# A nanobody against a Hymenobacter DUF86 protein

The surface this nanobody covers on its target, a DUF86 domain-containing protein from Hymenobacter, has two parts. One is a helix end and the loop after it, bearing a tryptophan and a tyrosine. The other is a later helix that runs out into the C-terminal tail.

Target: MHIRDEVLFLQRCRSAYELGTIIHDETLSRAVVRSLEIIGEATKHVPLAWRDAYSQVQWKGIAGIRDRMIHHYFDIDFEIVAAVLENDLDTLGKTVALMLSELIDNPLHFS

Starting nanobody: QVQLQESGGGSVQPGGSLTLSCAASGYTPGILLMGWFRQAPGKENEGVAAIRIPTGTTTYADSVKGRFTISRDNAKDTVYLRMNSLKPEDTAIYYCASRTPSKRKVSIEKYWGQGTQVTVSS

Here is the predicted structure of the unmutated complex.
């Protein structure tokens, strides 16, 4: 699942750099925005039943993140970027890890 | 909280059939997996069959493949275990179980029913 890989990348960026550095560095900001776009697109392919079951994630906001970040002149709204990095990223990462674990766990083993 | 209630157990002769039901109540829209487990006297708990509620994907223990069928109702809050060609070794208490994401934590909760007895004997 591409979402997990992108979340791990974004968590590393958040740990390694201050938010101001990320926003003002052209390379870091482009990488972060791209990762968020990938997450947003991949979120649209998560089945609705799974999104309903894991309702602790703000799925609608994440799925629409490209439209939320990019204004009609293709300017990046870095307040949205910052909010996602600070408020949504960890819950999404933990939830995706649970989803992957549930998919690979033996359905016949409840220990 | 999810509550699970089994029904349909009983006694049958070898070769007979029974259908078990498990009704889930409480927070049922979040149930990811429901399954049947059994425990015979002196033996460990054994997974029998499970169904992933969102997709309908089924899994069976080798000992019951071809004889048992798990299914779910349209509302996705009840699962059935149709048991055909029953053998004495199928005698056990059958438990329904579920996996459900926690509403409060980022975790998976596990719920068990009280069990229903199935006895296969002459």
């Amino acid at each position: 699942m591409h979402i997990r890989d992108e979340v791990l990348f974004l968590q590393r960026c958040r740990s390694a750099y201050e938010l101001g550095t990320i926003i003002h560095d052209e390379t870091l900001s482009r990488a972060v925005v791209r990762s968020l776009e990938i997450i947003g697109e991949a979120t649209k392919h998560v089945p609705l039943a799974w999104r309903d079951a894991y309702s602790q994630v703000q799925w609608k906001g994440i799925a629409g993140i490209r439209d939320r970040m990019i204004h009609h002149y293709f300017d990046i709204d870095f307040e949205i970027v910052a909010a996602v990095l600070e408020n949504d990223l960890d819950t999404l990462g933990k939830t995706v890890a649970l989803m992957l674990s549930e998919l690979i766990d033996n359905p016949l083993h409840f220990s | 909280q999810v509550q699970l209630q089994e029904s349909g157990g009983g006694s049958v002769q070898p070769g007979g059939s029974l259908t078990l039901s498990c009704a889930a109540s409480g927070y049922t829209p979040g149930i990811l997996l429901m399954g049947w487990f059994r425990q015979a006297p002196g033996k460990e708990n054994e997974g029998v069959a499970a169904i992933r509620i969102p997709t309908g994907t089924t899994t069976y223990a080798d000992s019951v493949k071809g004889r048992f069928t798990i299914s779910r109702d349209n509302a996705k809050d009840t699962v059935y275990l149709r048991m055909n060609s029953l053998k004495p070794e199928d005698t056990a208490i059958y438990y329904c179980a579920s996996r459900t994401p926690s509403k409060r934590k980022v975790s998976i909760e596990k719920y068990w029913g009280q069990g229903t007895q199935v006895t296969v004997s002459s």

All structures and effects on binding here come from computational prediction, not measurement. Numbering is sequential along each chain and follows no antibody scheme.

At the start, the target's tail residues P107, L108 and F110 lie against a hydrophobic face formed by binder L33, F37, A50, T59, A97 and W112. Binder R52 and R99 make polar contacts around target E102, while L32, P54 and P101 cover the target's W50, A53 and Y54.

## 1. R99L+S107I

In CDR3, R99 forms a salt bridge with target E102, hydrogen-bonds to the backbone of N106 and H109, and leans on F110. Binder S107 only grazes target L98. The pair is predicted to weaken binding and is dropped. The variant cannot be placed reliably on the target. I suspect R99L, since leucine can make none of arginine's polar bonds, but the two replacements are not separated.

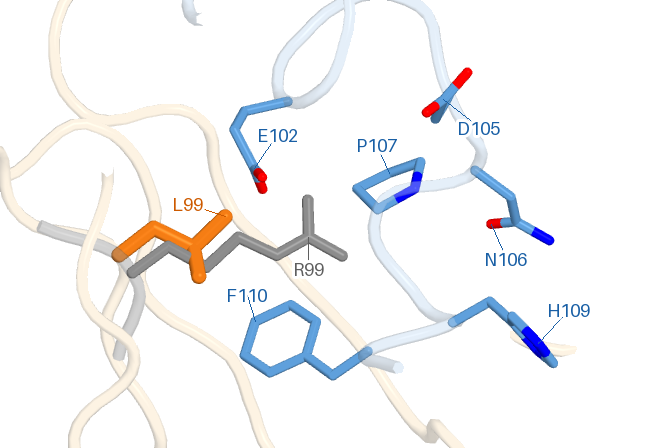
R99L near target E102, D105, N106, P107, H109 and F110, with the old side chain gray, the new one orange and the target's residues blue. Dashes in these pictures mark polar contacts in a single prediction; only those that persist from model to model count as bonds in the text.

## 2. P54S

P54, in CDR2, rests against target W50. Serine seems neutral for predicted binding, so proline stays. The new side chain hydrogen-bonds to W50, apparently an even trade for the lost nonpolar contact.

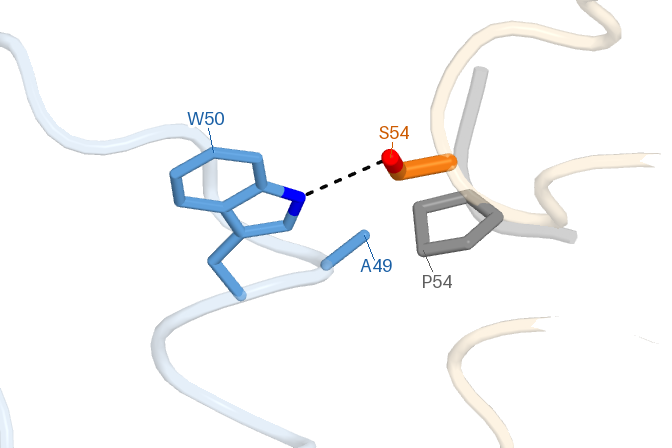
P54S beside target A49 and W50.

## 3. V106I+I108V

In CDR3, V106 lies against target K94 and L98, and I108 against target Y54. The computed change in binding is essentially nil, and neither is kept. I106 reaches target T91 and K94, while the shorter V108 only brushes Y54, L98 and E102. Small shifts in aliphatic bulk seem tolerable here.

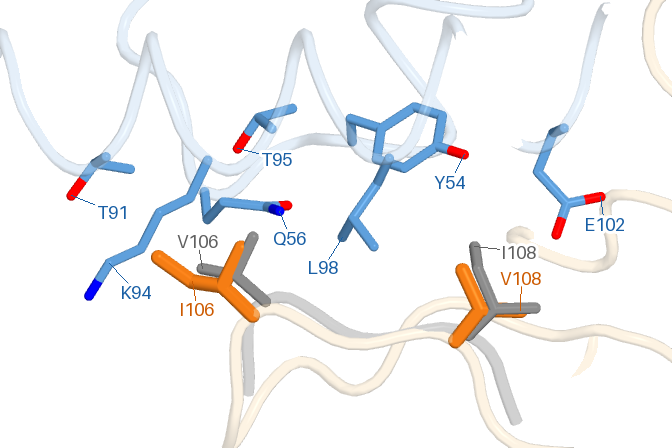
V106I+I108V with target Y54, Q56, T91, K94, T95, L98 and E102.

## 4. P54I

The CDR2 proline on target W50 now becomes isoleucine. The prediction classes this as affinity-enhancing, making it the best design so far. I54 covers both A49 and W50 of the target, and binder Y27 gains a hydrogen bond to the backbone of target D52. A larger nonpolar side chain probably fits this helix end more fully than proline or serine does.

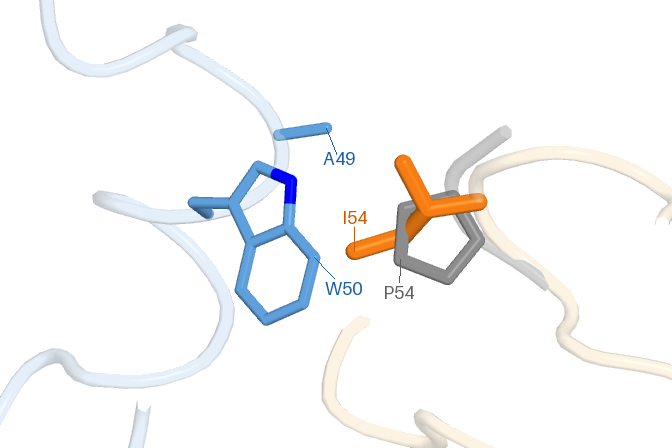
P54I beside target A49 and W50.

## 5. A50I+S98K

A50 in CDR2 sits against target P107, and S98 in CDR3 skims target F110. The variant is expected to bind far worse and is discarded. No dependable bound structure emerges. Extra bulk may crowd the target's tail, or the lysine may bring charge into nonpolar surroundings.

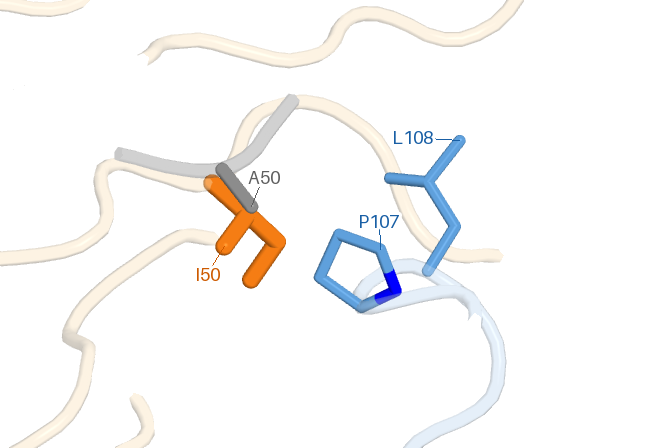
A50I beside target P107 and L108.

## 6. R104S

R104, in CDR3, has no lasting contact with the target. Serine is predicted to weaken binding greatly, so arginine stays. The complex becomes uncertain, and the contacts do not explain why. An effect on the loop's shape is possible.

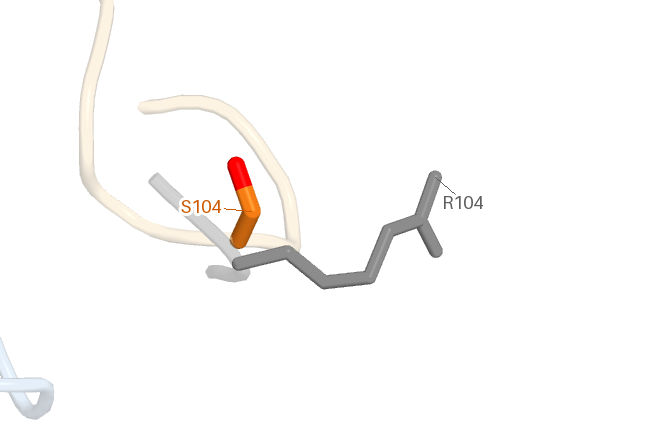
R104S, with no target residue near enough to draw.

## 7. T59M+I108W

T59 in CDR2 touches target P107 and L108, and in the best design so far I108 lies on target L98. The pair seems to hurt predicted binding badly and is dropped. There is no trustworthy arrangement to inspect. Both side chains grow where the partners already meet, so either could overfill its space.

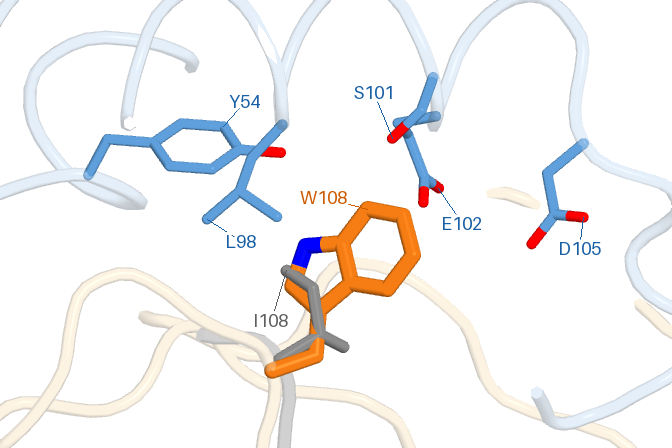
I108W with target Y54, L98, S101, E102 and D105.

## 8. L32Y

L32, in CDR1, nestles against target Y54 and E102. The computed change is a large decrease in binding, and leucine stays. The variant finds no convincing position on the target. Most likely the longer, rigid tyrosine does not fit where leucine does.

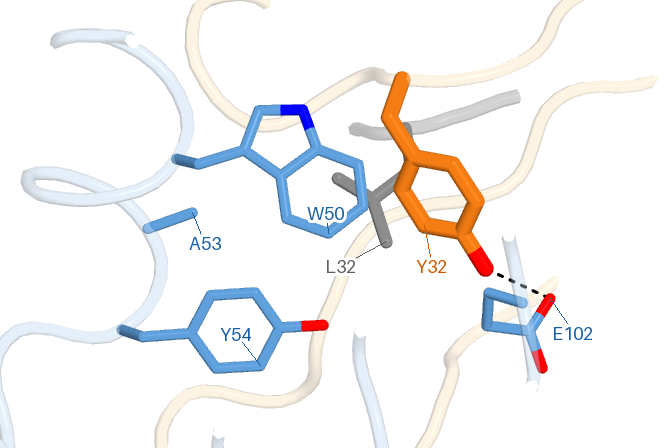
L32Y among target W50, A53, Y54 and E102.

## 9. T55E+P101V

T55 in CDR2 makes no consistent contact, while P101 in CDR3 covers target A53 and Y54. The pair is predicted to enhance affinity, and both join P54I in the best design so far. E55 lies against target W50, and V101 keeps proline's partners. Binder Y27 gains hydrogen bonds to target S55 and the A53 backbone, and binder R52 gains a salt bridge with target E102. The loops may be settling more snugly, though neither replacement can take the credit alone.

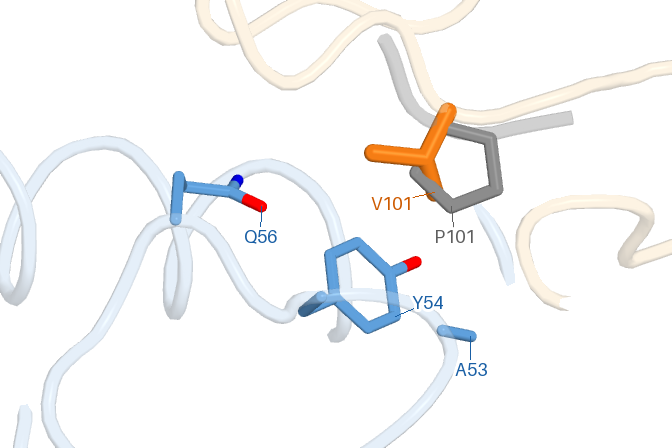
P101V beside target A53, Y54 and Q56.

## 10. P29Y

P29, in CDR1, just reaches target D52 and A53. The variant is expected to bind worse, so proline stays. Tyrosine only grazes target A53, while binder Y27 loses its bonds to the D52 and A53 backbone and binder K103 leaves target Q56. Proline may help hold CDR1 in a shape that presents Y27.

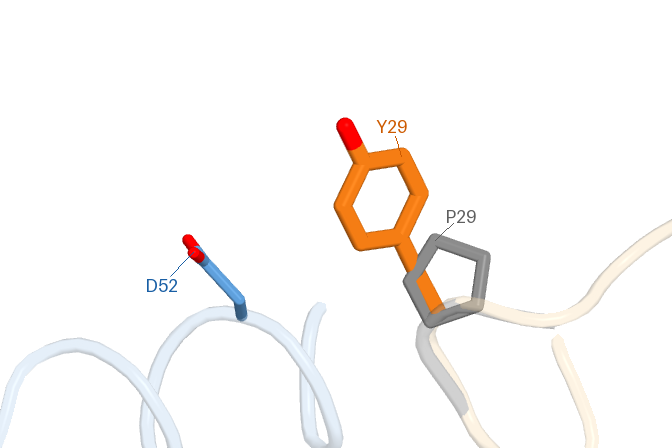
P29Y near target D52.

## 11. A50L+K110Y

Binder A50 touches target P107. K110, in CDR3, lies along target F110 and hydrogen-bonds to the S111 backbone. Together the replacements are predicted to weaken binding sharply, and are dropped. L50 touches more of the tail (P107, L108 and F110), and Y110 meets target F110 and S111 without the hydrogen bond. Binder R99 and Y27 lose their bonds to target N106 and A53 respectively, and binder E55 leaves target W50. The added bulk may displace the tail, so wider contact need not mean a better fit.

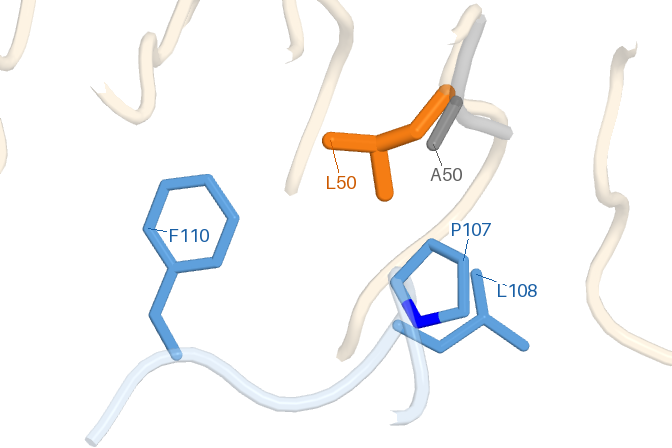
A50L with target P107, L108 and F110.

## 12. P29F+R99Q

Binder P29 skims target D52 and A53, while R99 ties target E102 to N106, H109 and F110 in the tail. This pair seems very damaging to predicted binding and is not kept. The binding geometry is left unresolved. Glutamine cannot form the salt bridge, but an aromatic at binder position 29 has already fared poorly alone, so both may contribute.

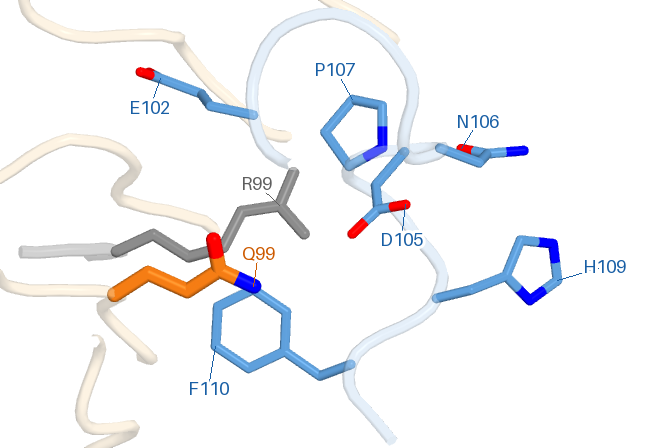
R99Q with target E102, D105, N106, P107, H109 and F110.

## 13. V106K

Binder V106 now contacts target Q56 and K94, and its backbone hydrogen-bonds to K94. Computed binding shows a large decrease, and valine stays. K106 retains only Q56. Binder K105 also loses its backbone bond to K94, and Y27 its bonds to target D52 and A53. Repulsion between the new lysine and target K94 is a plausible cause.

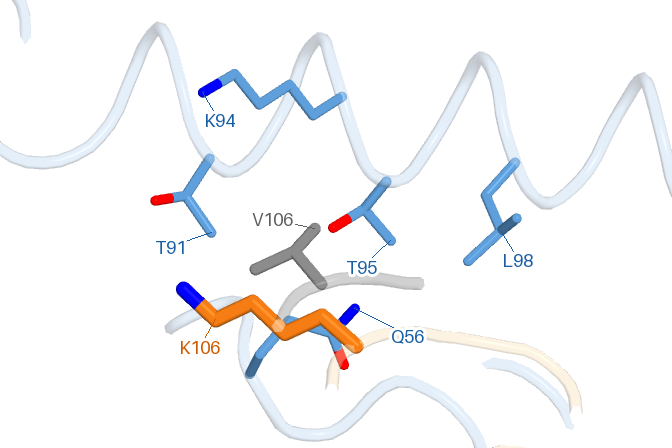
V106K with target Q56, T91, K94, T95 and L98.

## 14. G30Q+R52M

G30 in CDR1 brushes target A53. R52 in CDR2 forms a salt bridge with target E102 and hydrogen-bonds to the backbone of E102 and D105. The prediction classes the pair as affinity-reducing, and it is dropped. Q30 remains marginal, and M52 holds no contact. Binder E55 gains a hydrogen bond to target W50, but Y27 loses those to D52, A53 and S55. Losing the arginine probably matters, though replacing glycine could also disturb CDR1.

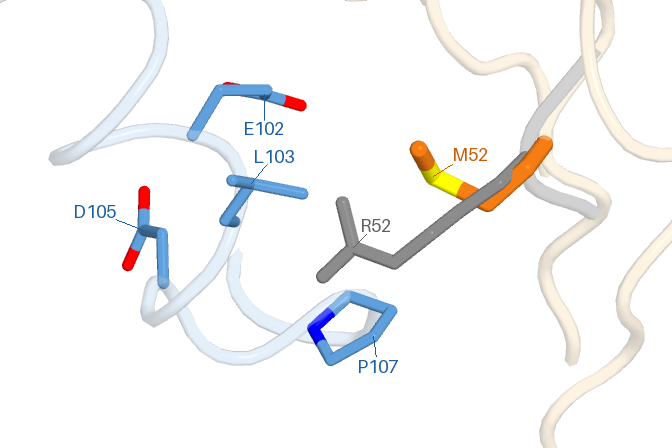
R52M near target E102, L103, D105 and P107.

## 15. I54L

Binder I54 covers target A49 and W50. The leucine variant is expected to bind about equally, so isoleucine stays. L54 keeps both partners, although some contacts elsewhere lapse, including binder Y27's bond to target A53. Nonpolar bulk seems to count for more here than the position of the branch.

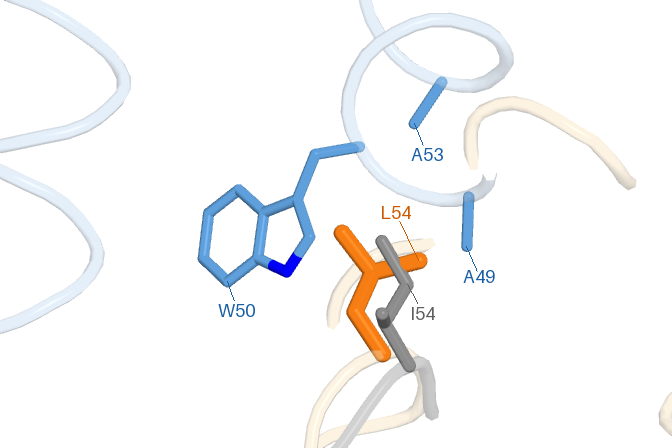
I54L beside target A49, W50 and A53.

## 16. V106I

Binder V106, against target Q56 and K94, becomes isoleucine, this time alone. Predicted binding is essentially unchanged, and valine stays. I106 meets target T91 and K94, and binder K103 gains packing against target S55. Meanwhile binder Y27 loses its bonds to D52 and S55, and V101 leaves target A53. As in trial 3, a slightly larger aliphatic residue appears acceptable.

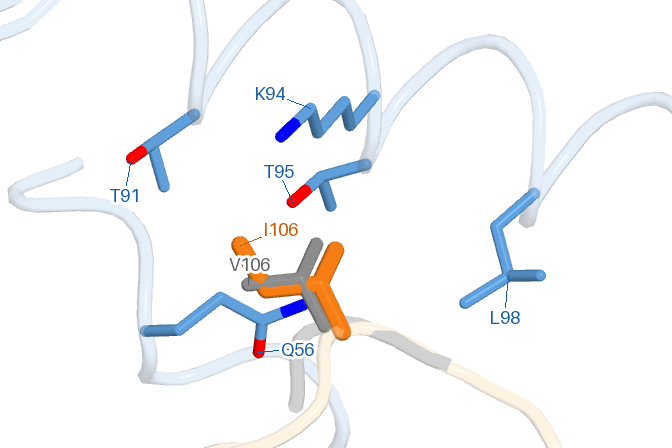
V106I with target Q56, T91, K94, T95 and L98.

## 17. P29F+G30L

Both CDR1 residues lie at the rim, P29 grazing target D52 and A53, and G30 grazing A53. The pair seems to hurt modelled binding severely and is discarded. Where the variant would sit is unclear. Proline and glycine have unusual backbone preferences, so bulky substitutes may reshape the loop carrying Y27 and L32.

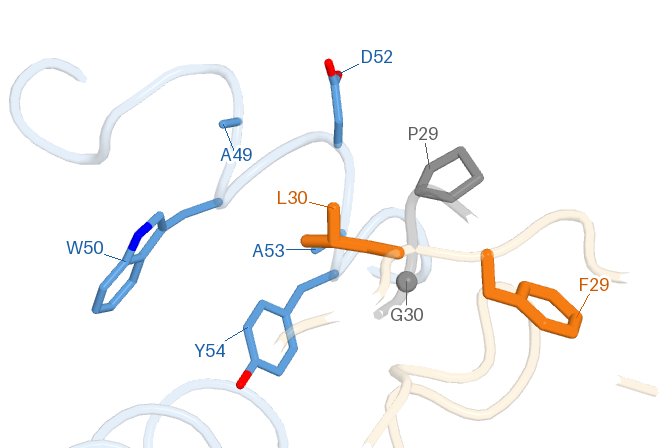
P29F+G30L laid onto the earlier design's pose, with target A49, W50, D52, A53 and Y54.

## 18. K103P+R104S

In CDR3, K103 hydrogen-bonds to target S55 and rests on Q56, while R104 still has no regular partner. The computed change is an increase in binding, and both are kept. P103 stays on Q56, and S104 makes no lasting contact. Binder E55 loses its contact with target W50, and K105 its bond to target K94, so the contacts do not explain the gain. Proline may stiffen the loop favorably. R104S alone fared very badly in trial 6, so its effect may depend on context, whether that is P103 or the intervening T55E+P101V.

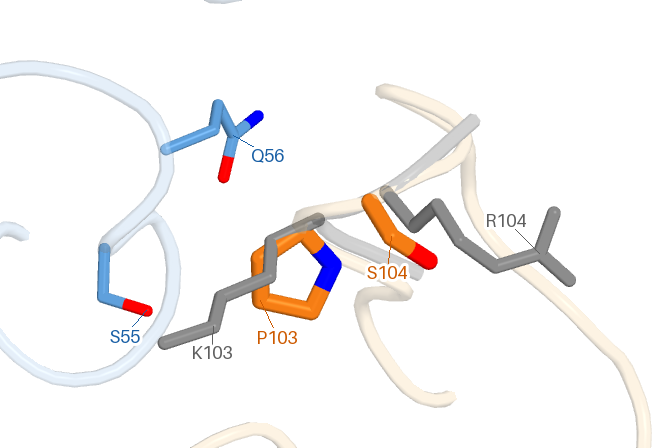
K103P+R104S near target S55 and Q56.

## The resulting design

The best design overall carries P54I+T55E+P101V+K103P+R104S: QVQLQESGGGSVQPGGSLTLSCAASGYTPGILLMGWFRQAPGKENEGVAAIRIIEGTTTYADSVKGRFTISRDNAKDTVYLRMNSLKPEDTAIYYCASRTVSPSKVSIEKYWGQGTQVTVSS

It is predicted to bind far better than the starting nanobody, with moderate confidence in the modelled interface.

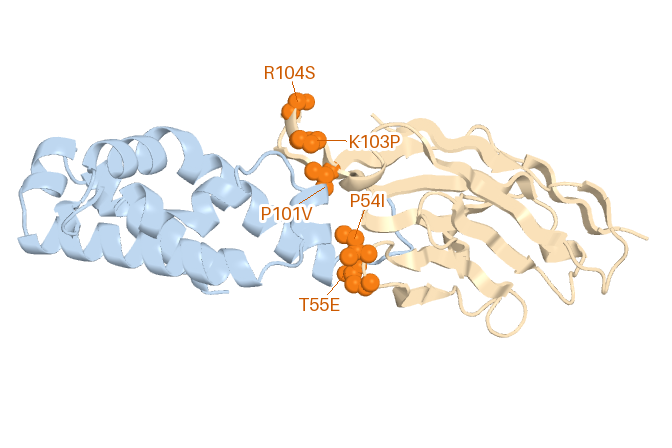
The whole final complex, target pale blue and binder pale orange, with side chains that differ from the start as orange spheres.

## What this target wants

The predictions favor a hydrophobic bed for the target's P107, L108 and F110, built from binder L33, F37 and W112 with the smaller A50, T59 and A97. They also favor arginines at binder positions 52 and 99, which pair with target E102 and bond to nearby backbone. Every trial that enlarges A50 or removes either arginine fares worse, although each includes a second replacement.

Elsewhere on the binder, the predictions favor aliphatic side chains: isoleucine or leucine at 54 over target A49 and W50, leucine at 32 against Y54, and valine or isoleucine at 106 beside K94. Binder Y27 supplies hydrogen bonds around target D52 to S55, probably supported by P29 and G30. The binder's E55 with V101, and P103 with S104, are supported only as pairs.

The changes to avoid, on these predictions, are tyrosine at 32, lysine at 106, bulky residues at 29 and 30, crowding of the target's tail, and R104S without its accompanying replacements.